# Substitutions in an antibody Fv against a Stenotrophomonas DUF2635 domain-containing protein

Target, the DUF2635 domain-containing protein: MNTAFLVPRKGLTVLQPRSAKNPTPVPLPAEGATVPLTSYWRRRLAVGDVVHSPPPKAAKTTITDKTGE

Starting Fv, with heavy (HC) and light (LC) chains each numbered sequentially: VH: QVQLQQSAAELARPGASVKMSCKASGYTFTNYDMHWIKQRPGQGLEWIGYIYPEDGESEYNQKFRDKTTLTADKSSSTAYMQLSSLTSEDSAVYYCARLQLTPNSFDYWGQGTLVTVSA VL: QAVVTQESALTTSPGETVTLTCRSSTGAITTGDYVNWVQEKPDHLFTGLIGGTSNRVPGVPARFSGSLIGDKAALTITGAQTEDEAIYFCALEYGSPWVFGGGTKLTVL

Co-folded model of the target and the binder:
């Protein structure tokens, strides 16, 4: 499954998908989140309700010199 | 002149499988979801699932997940739906429909494939 | 399990304005639900009318409009014509799946 780090367009509240388990959806965080590139998110990208953004740096890339695996 | 041409009606026995097709023309097949919808006589519409032909990404209505397999062939611009372990509950007309990215609509539909399951 | 409810039937006359509604069992419908409206004419002829709640599919007559009214989505036909006699479905996105309403049979007399 392809994923992307997406943020809402400034000033817009974009909800995460509803489901039978979670029928009351929560907003996508204003700082963004990694989401699967499903039909739901592809369509919100296409209309500009969400945009690609670089994820926060500190949590993701500091491990590369640790193991090599 | 977007067109979705579906395969011919199917007559099948309980327990069998059928595979139907939806051939797309008039647009770039890999750029749009292909959705599948079920209509039983005198009843409304049930959404089955979709496939994104570009990479094969798909999602299913949980009701149909163990019943249905969606595939796509990019070289022939054709989407397929296979129904397995058929019962009389599967007798219906099945549609393919394109979901447009903007304005997010089911804008073009195939003519439907009738499946009849009888003993 | 989400249920999407529509009027089962409505009758109007040529030239009148008619509004069809779409309600969700899970709460108020919002623009984030990307409401779809689809028309079925005889012999299983389906076409899309509205996507994203209010956006007309190119080629759909301007008399068709989509909106939110209170907690419901609405399809309004301003100046109905005899050819508008059809079954109208709304659909709401619940991530996966989409849920269709039961359809409204519109009669134009």

All structures and binding effects described here were computed rather than measured.

## HC D33G and LC T26I/G32A

With HC D33G and LC T26I/G32A, predicted binding was much weaker than for the starting Fv, the initial parent. HC D33 in CDR-H1 had hydrogen-bonded to target S39 and formed a salt bridge with target R42, which glycine cannot do. In CDR-L1, the LC G32 backbone had bonded to target R44, while LC T26 had no stable contact. The complex could not be modelled reliably, so the missing acid is only a suspect.

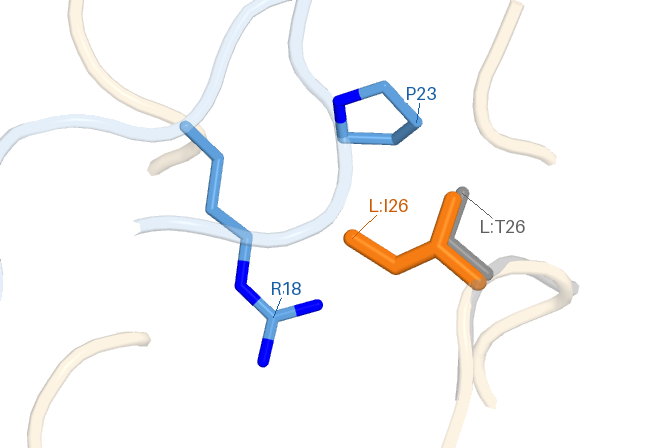
LC T26I overlaid on the parent's pose near target R18 and P23, with the old side chain gray, the new orange and the target blue. Here and below, any dashes link polar atoms that lie close in one sampled model; the description keeps to bonds found in a majority of the models.

## HC D33M/E57D

HC D33M/E57D was also predicted to bind much more weakly. Both original acids had paired with target R42, and HC E57 in CDR-H2 had rested against target M1 and T38. Removing one carboxylate and shortening the other's reach may have left the arginine poorly matched, though no dependable binding mode emerged.

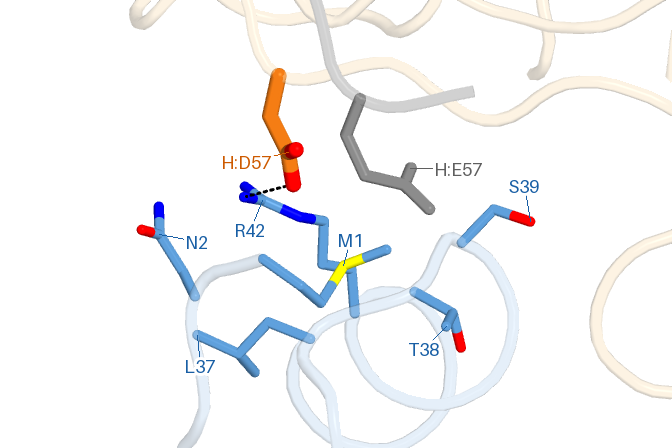
HC E57D with target M1, N2, L37, T38, S39 and R42.

## HC N104W and LC E93V

HC N104W with LC E93V was predicted to be very harmful. In CDR-H3, tryptophan lay against target Y40 and R43 but gave up asparagine's hydrogen bond to R43. In CDR-L3, valine lost the glutamate's packing against target Y40 and its salt bridges to R43 and R44. Hydrophobic bulk seemed a poor exchange for polar partners to these arginines.

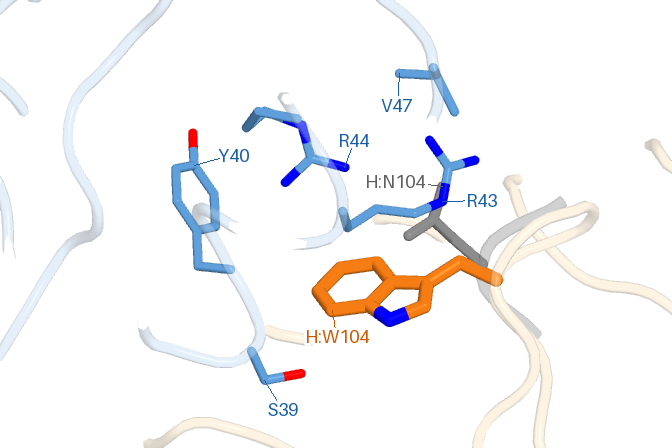
HC N104W among target S39, Y40, R43, R44 and V47.

## HC N104D and LC G95N

The design carrying HC N104D and LC G95N was predicted to bind more tightly and became the parent. Aspartate kept asparagine's size while forming salt bridges with target R43 and R44, although LC E93 lost its own bridge to R44. In CDR-L3, where glycine had only grazed the target, LC N95 met target P17 and made a main-chain hydrogen bond with R18. Either substitution could explain the gain.

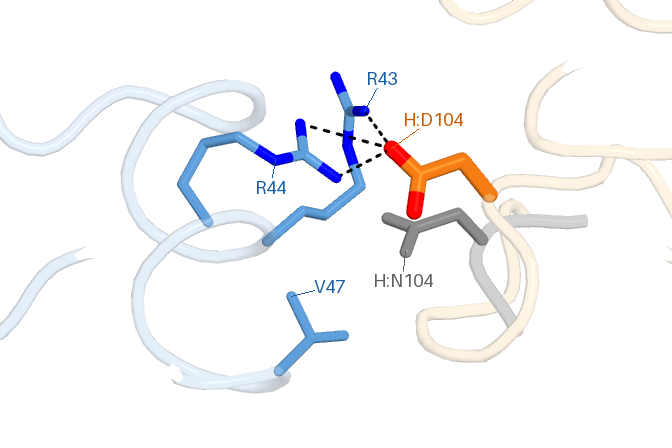
HC N104D with target R43, R44 and V47.

## HC E57Q/L101V

Predicted binding was stronger again with HC E57Q/L101V, and both were carried forward. Glutamine replaced the salt bridge to target R42 with a hydrogen bond and touched target M1, suggesting that a charge was unnecessary here. The CDR-H3 valine kept leucine's contact with target R43 and exchanged A46 for V47. Their contributions were not separated.

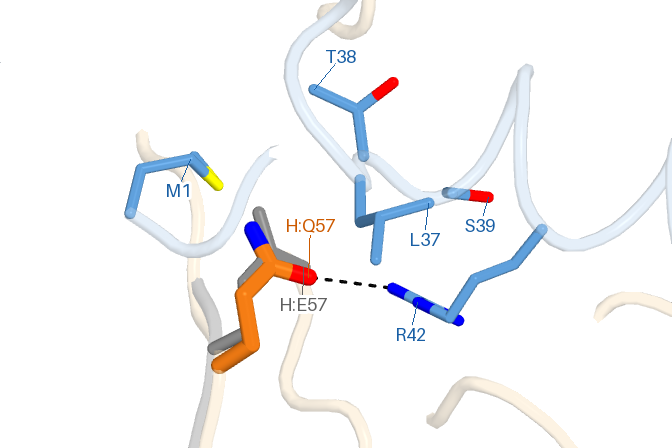
HC E57Q near target M1, L37, T38, S39 and R42.

## LC T26R/Y34N

LC T26R/Y34N left predicted binding about the same and was not kept. LC R26 found no lasting partner, where threonine had skimmed target R18. LC Y34 in CDR-L1 had packed against target Y40 and R44 and hydrogen-bonded to R44, whereas asparagine merely brushed target R43. The ring's contacts apparently mattered little.

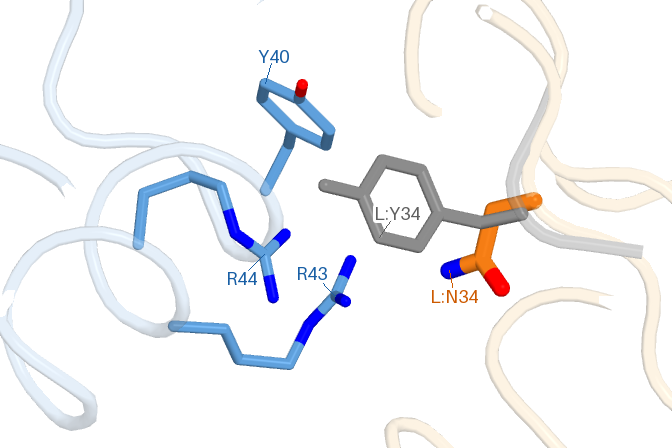
LC Y34N beside target Y40, R43 and R44.

## HC L99Y/D104Y

HC L99Y/D104Y, both in CDR-H3, made predicted binding much weaker. HC Y99 lay against target R43 as leucine had, but HC Y104 traded the salt bridges to target R43 and R44 for contact with V47. Lost charge pairing is the likeliest cause, though the larger ring at HC 99 may have contributed.

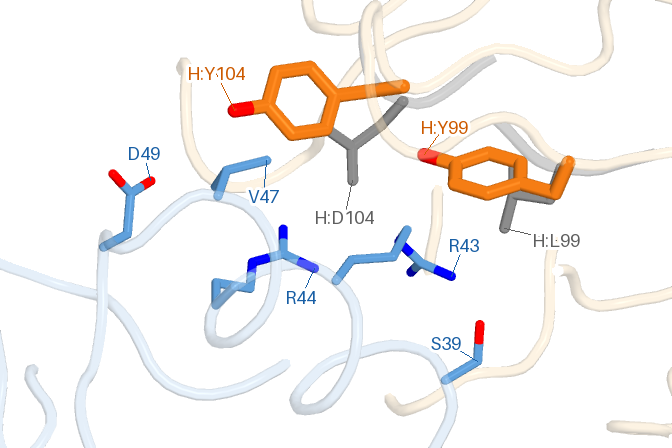
HC L99Y/D104Y with target S39, R43, R44, V47 and D49.

## HC Y52N/L99V

HC Y52N/L99V was predicted to bind more weakly. The CDR-H2 asparagine still touched target R42, as tyrosine had, but valine scarcely reached target R43, which leucine had contacted. Arginines offer packing surface as well as charge, and the smaller side chains probably covered less of it.

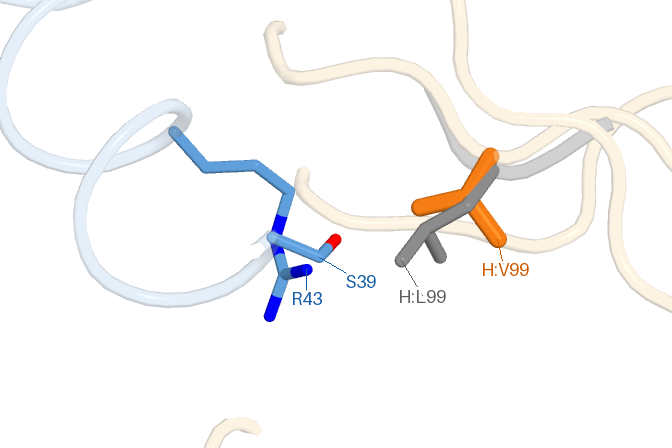
HC L99V near target S39 and R43.

## LC Y34F/Y94W/S96G

LC Y34F/Y94W/S96G was predicted to be harmless but no improvement, so the parent stayed. Phenylalanine preserved the packing against target Y40 and R44 without the hydrogen bond. In CDR-L3, LC W94 added target S19 to tyrosine's R18 contact, while LC 96 remained peripheral.

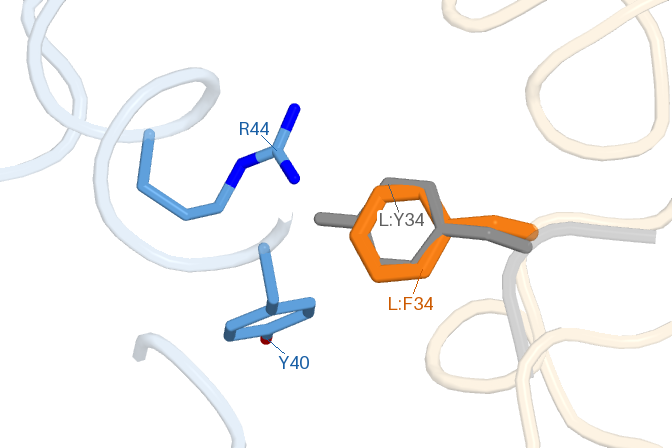
LC Y34F with target Y40 and R44.

## HC Y52R/D55E

Predicted binding was far weaker with HC Y52R/D55E. Arginine retained tyrosine's contact with target R42 but put two positive charges side by side, presumably at an electrostatic cost. HC 55, also in CDR-H2, had no persistent target contact as either acid.

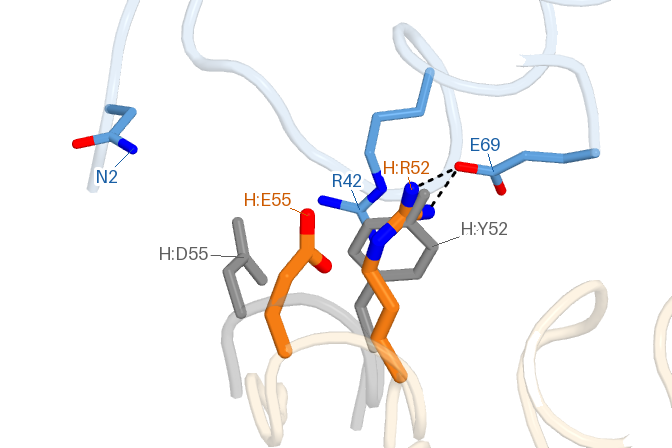
HC Y52R/D55E with target N2, R42 and E69.

## HC S105P and LC Y94W/P97G

Combining HC S105P with LC Y94W/P97G was predicted to be helpful, giving a new parent. LC W94 spread from target R18 across S19, A20 and P23, and neighbouring LC N95 gained a hydrogen bond to the target A20 backbone. Neither HC 105 nor LC 97 held a target contact before or after. Since LC Y94W had already appeared in a neutral design, the proline and glycine may have helped by reshaping CDR-H3 and CDR-L3.

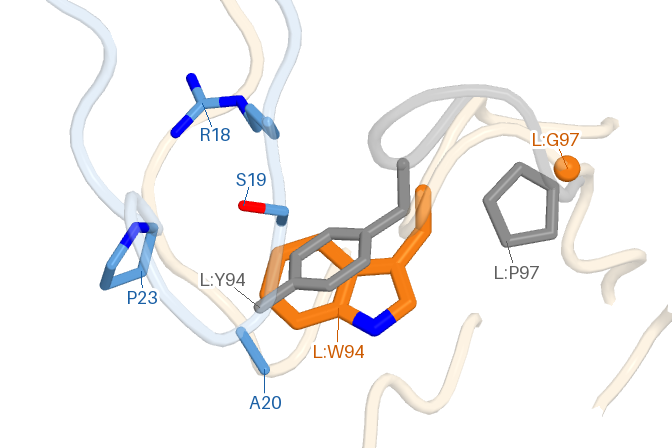
LC Y94W/P97G beside target R18, S19, A20 and P23.

## HC H35L and LC W94R

HC H35L with LC W94R was predicted to be harmful. Arginine lost tryptophan's contacts with target S19, A20 and P23 and sat beside target R18, where repulsion is plausible. In CDR-H1, leucine also lost histidine's marginal contact with target S39, so the blame may be shared.

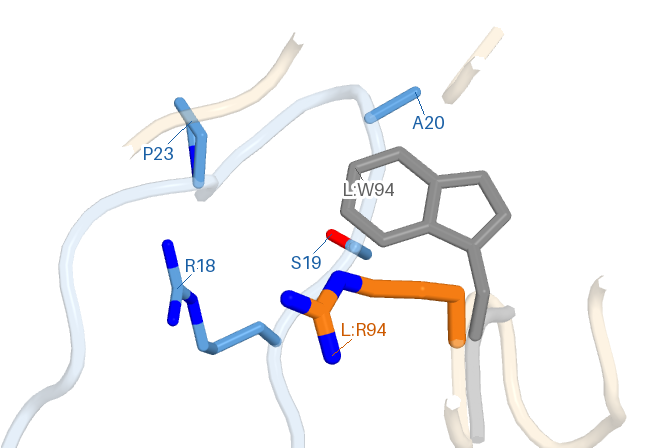
LC W94R near target R18, S19, A20 and P23.

## HC V101L and LC W94Y

The reversions HC V101L and LC W94Y made little difference to predicted binding and were not adopted. Leucine kept target A46 but lost R43. Tyrosine no longer reached target P23, yet covered R18 and S19 and hydrogen-bonded to the A20 backbone. Either aromatic therefore seemed to suit this target loop.

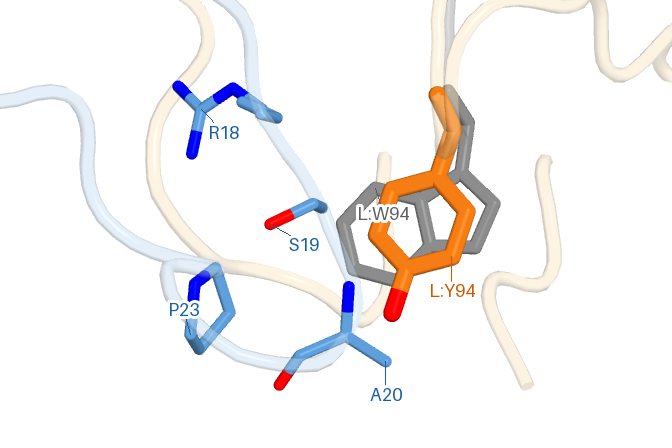
LC W94Y with target R18, S19, A20 and P23.

## LC T30W/Y34D

LC T30W/Y34D was predicted to bind about as tightly as the parent, which was retained. LC 30 in CDR-L1 only grazed target R18 with either side chain. LC D34 swapped tyrosine's packing against target Y40 and R44 for a salt bridge to R43, which perhaps offset that loss and others nearby.

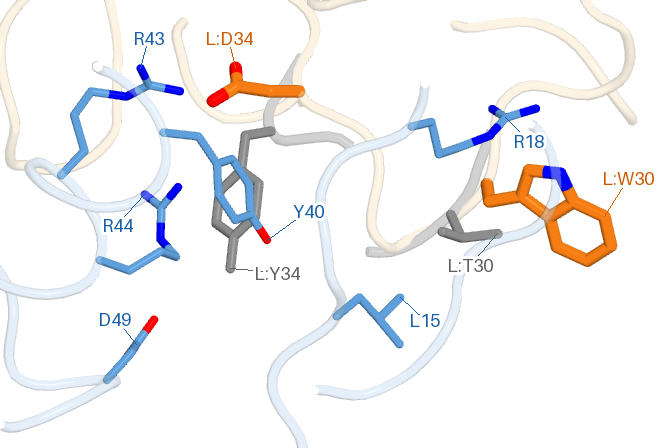
LC T30W/Y34D among target L15, R18, Y40, R43, R44 and D49.

## HC D33H and LC E93M

HC D33H and LC E93M together gave much weaker predicted binding. They removed the acids paired with target R42 and R43, respectively, and neither replacement offers a negative charge. The Fv could not be placed with confidence, leaving the new contacts unknown.

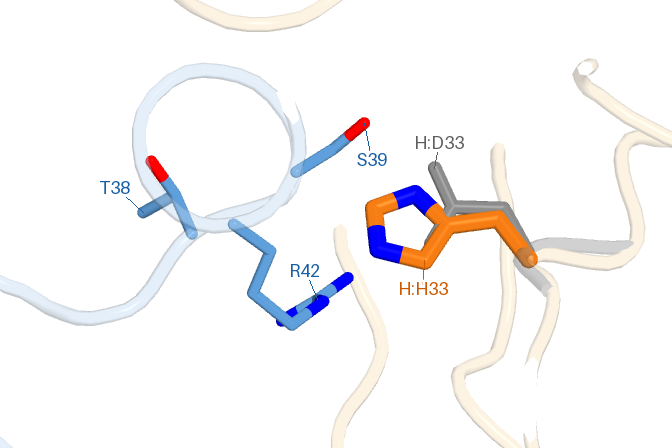
HC D33H overlaid on the parent's pose near target T38, S39 and R42.

## HC D33S/Y50V/D104W

HC D33S/Y50V/D104W was predicted to bind far more weakly. Serine lost the bridge to target R42 and hardly reached S39. In CDR-H2, valine lost tyrosine's packing against target S39 and its hydrogen bond to that residue's backbone. Tryptophan covered target Y40, R43 and R44 without aspartate's salt bridges. New bonds from HC Y52 to target S39 and HC D55 to target R42 evidently did not compensate.

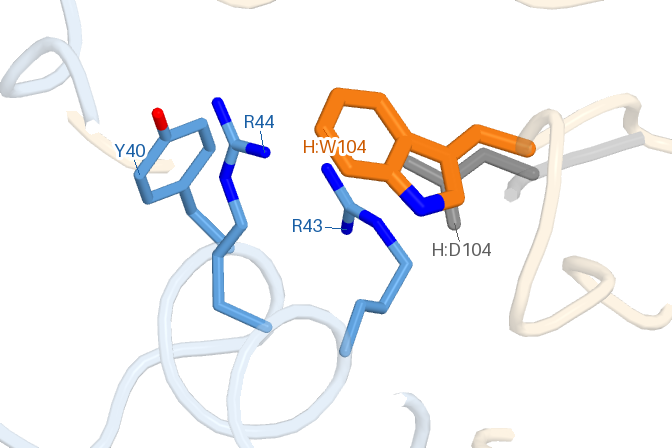
HC D104W with target Y40, R43 and R44.

## HC E57Q/L101V/N104D/S105P and LC Y94W/G95N/P97G

The best design carried these substitutions and was predicted to bind much more tightly than the starting Fv, with a confidently modelled interface.

Its sequence: VH: QVQLQQSAAELARPGASVKMSCKASGYTFTNYDMHWIKQRPGQGLEWIGYIYPEDGQSEYNQKFRDKTTLTADKSSSTAYMQLSSLTSEDSAVYYCARLQVTPDPFDYWGQGTLVTVSA VL: QAVVTQESALTTSPGETVTLTCRSSTGAITTGDYVNWVQEKPDHLFTGLIGGTSNRVPGVPARFSGSLIGDKAALTITGAQTEDEAIYFCALEWNSGWVFGGGTKLTVL

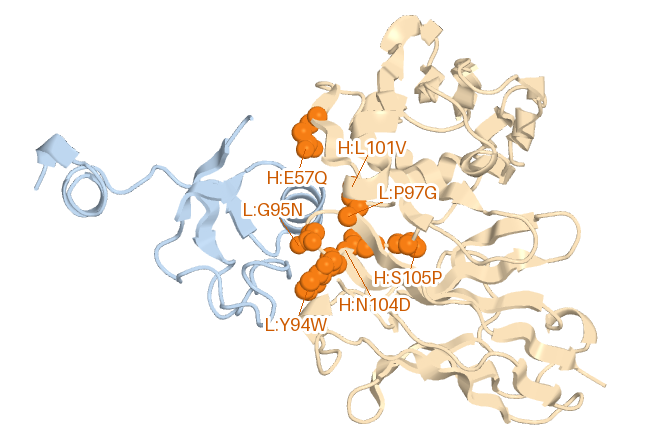
The whole final complex, with the target pale blue, the Fv pale orange and the substituted side chains as orange spheres.

Against this target, the predictions favored acids facing the helical arginines: HC D33 for target R42, HC D104 for target R43 and R44, and LC E93 for target R43. Every design that removed one of these fared much worse, although each carried other substitutions too.

Around those charges, they favored tyrosines at HC 50 and 52 against target S39 and R42, leucine at HC 99 against target R43, a hydrogen-bonding glutamine at HC 57 and an aliphatic residue at HC 101. The target loop from R18 to P23 was best matched by an aromatic at LC 94 with asparagine at LC 95, while LC 34 tolerated varied chemistry. The predictions argued against placing arginine beside target R18 or R42, shrinking the packing residues at HC 50, 52 and 99, or putting a bulky aromatic at HC 104.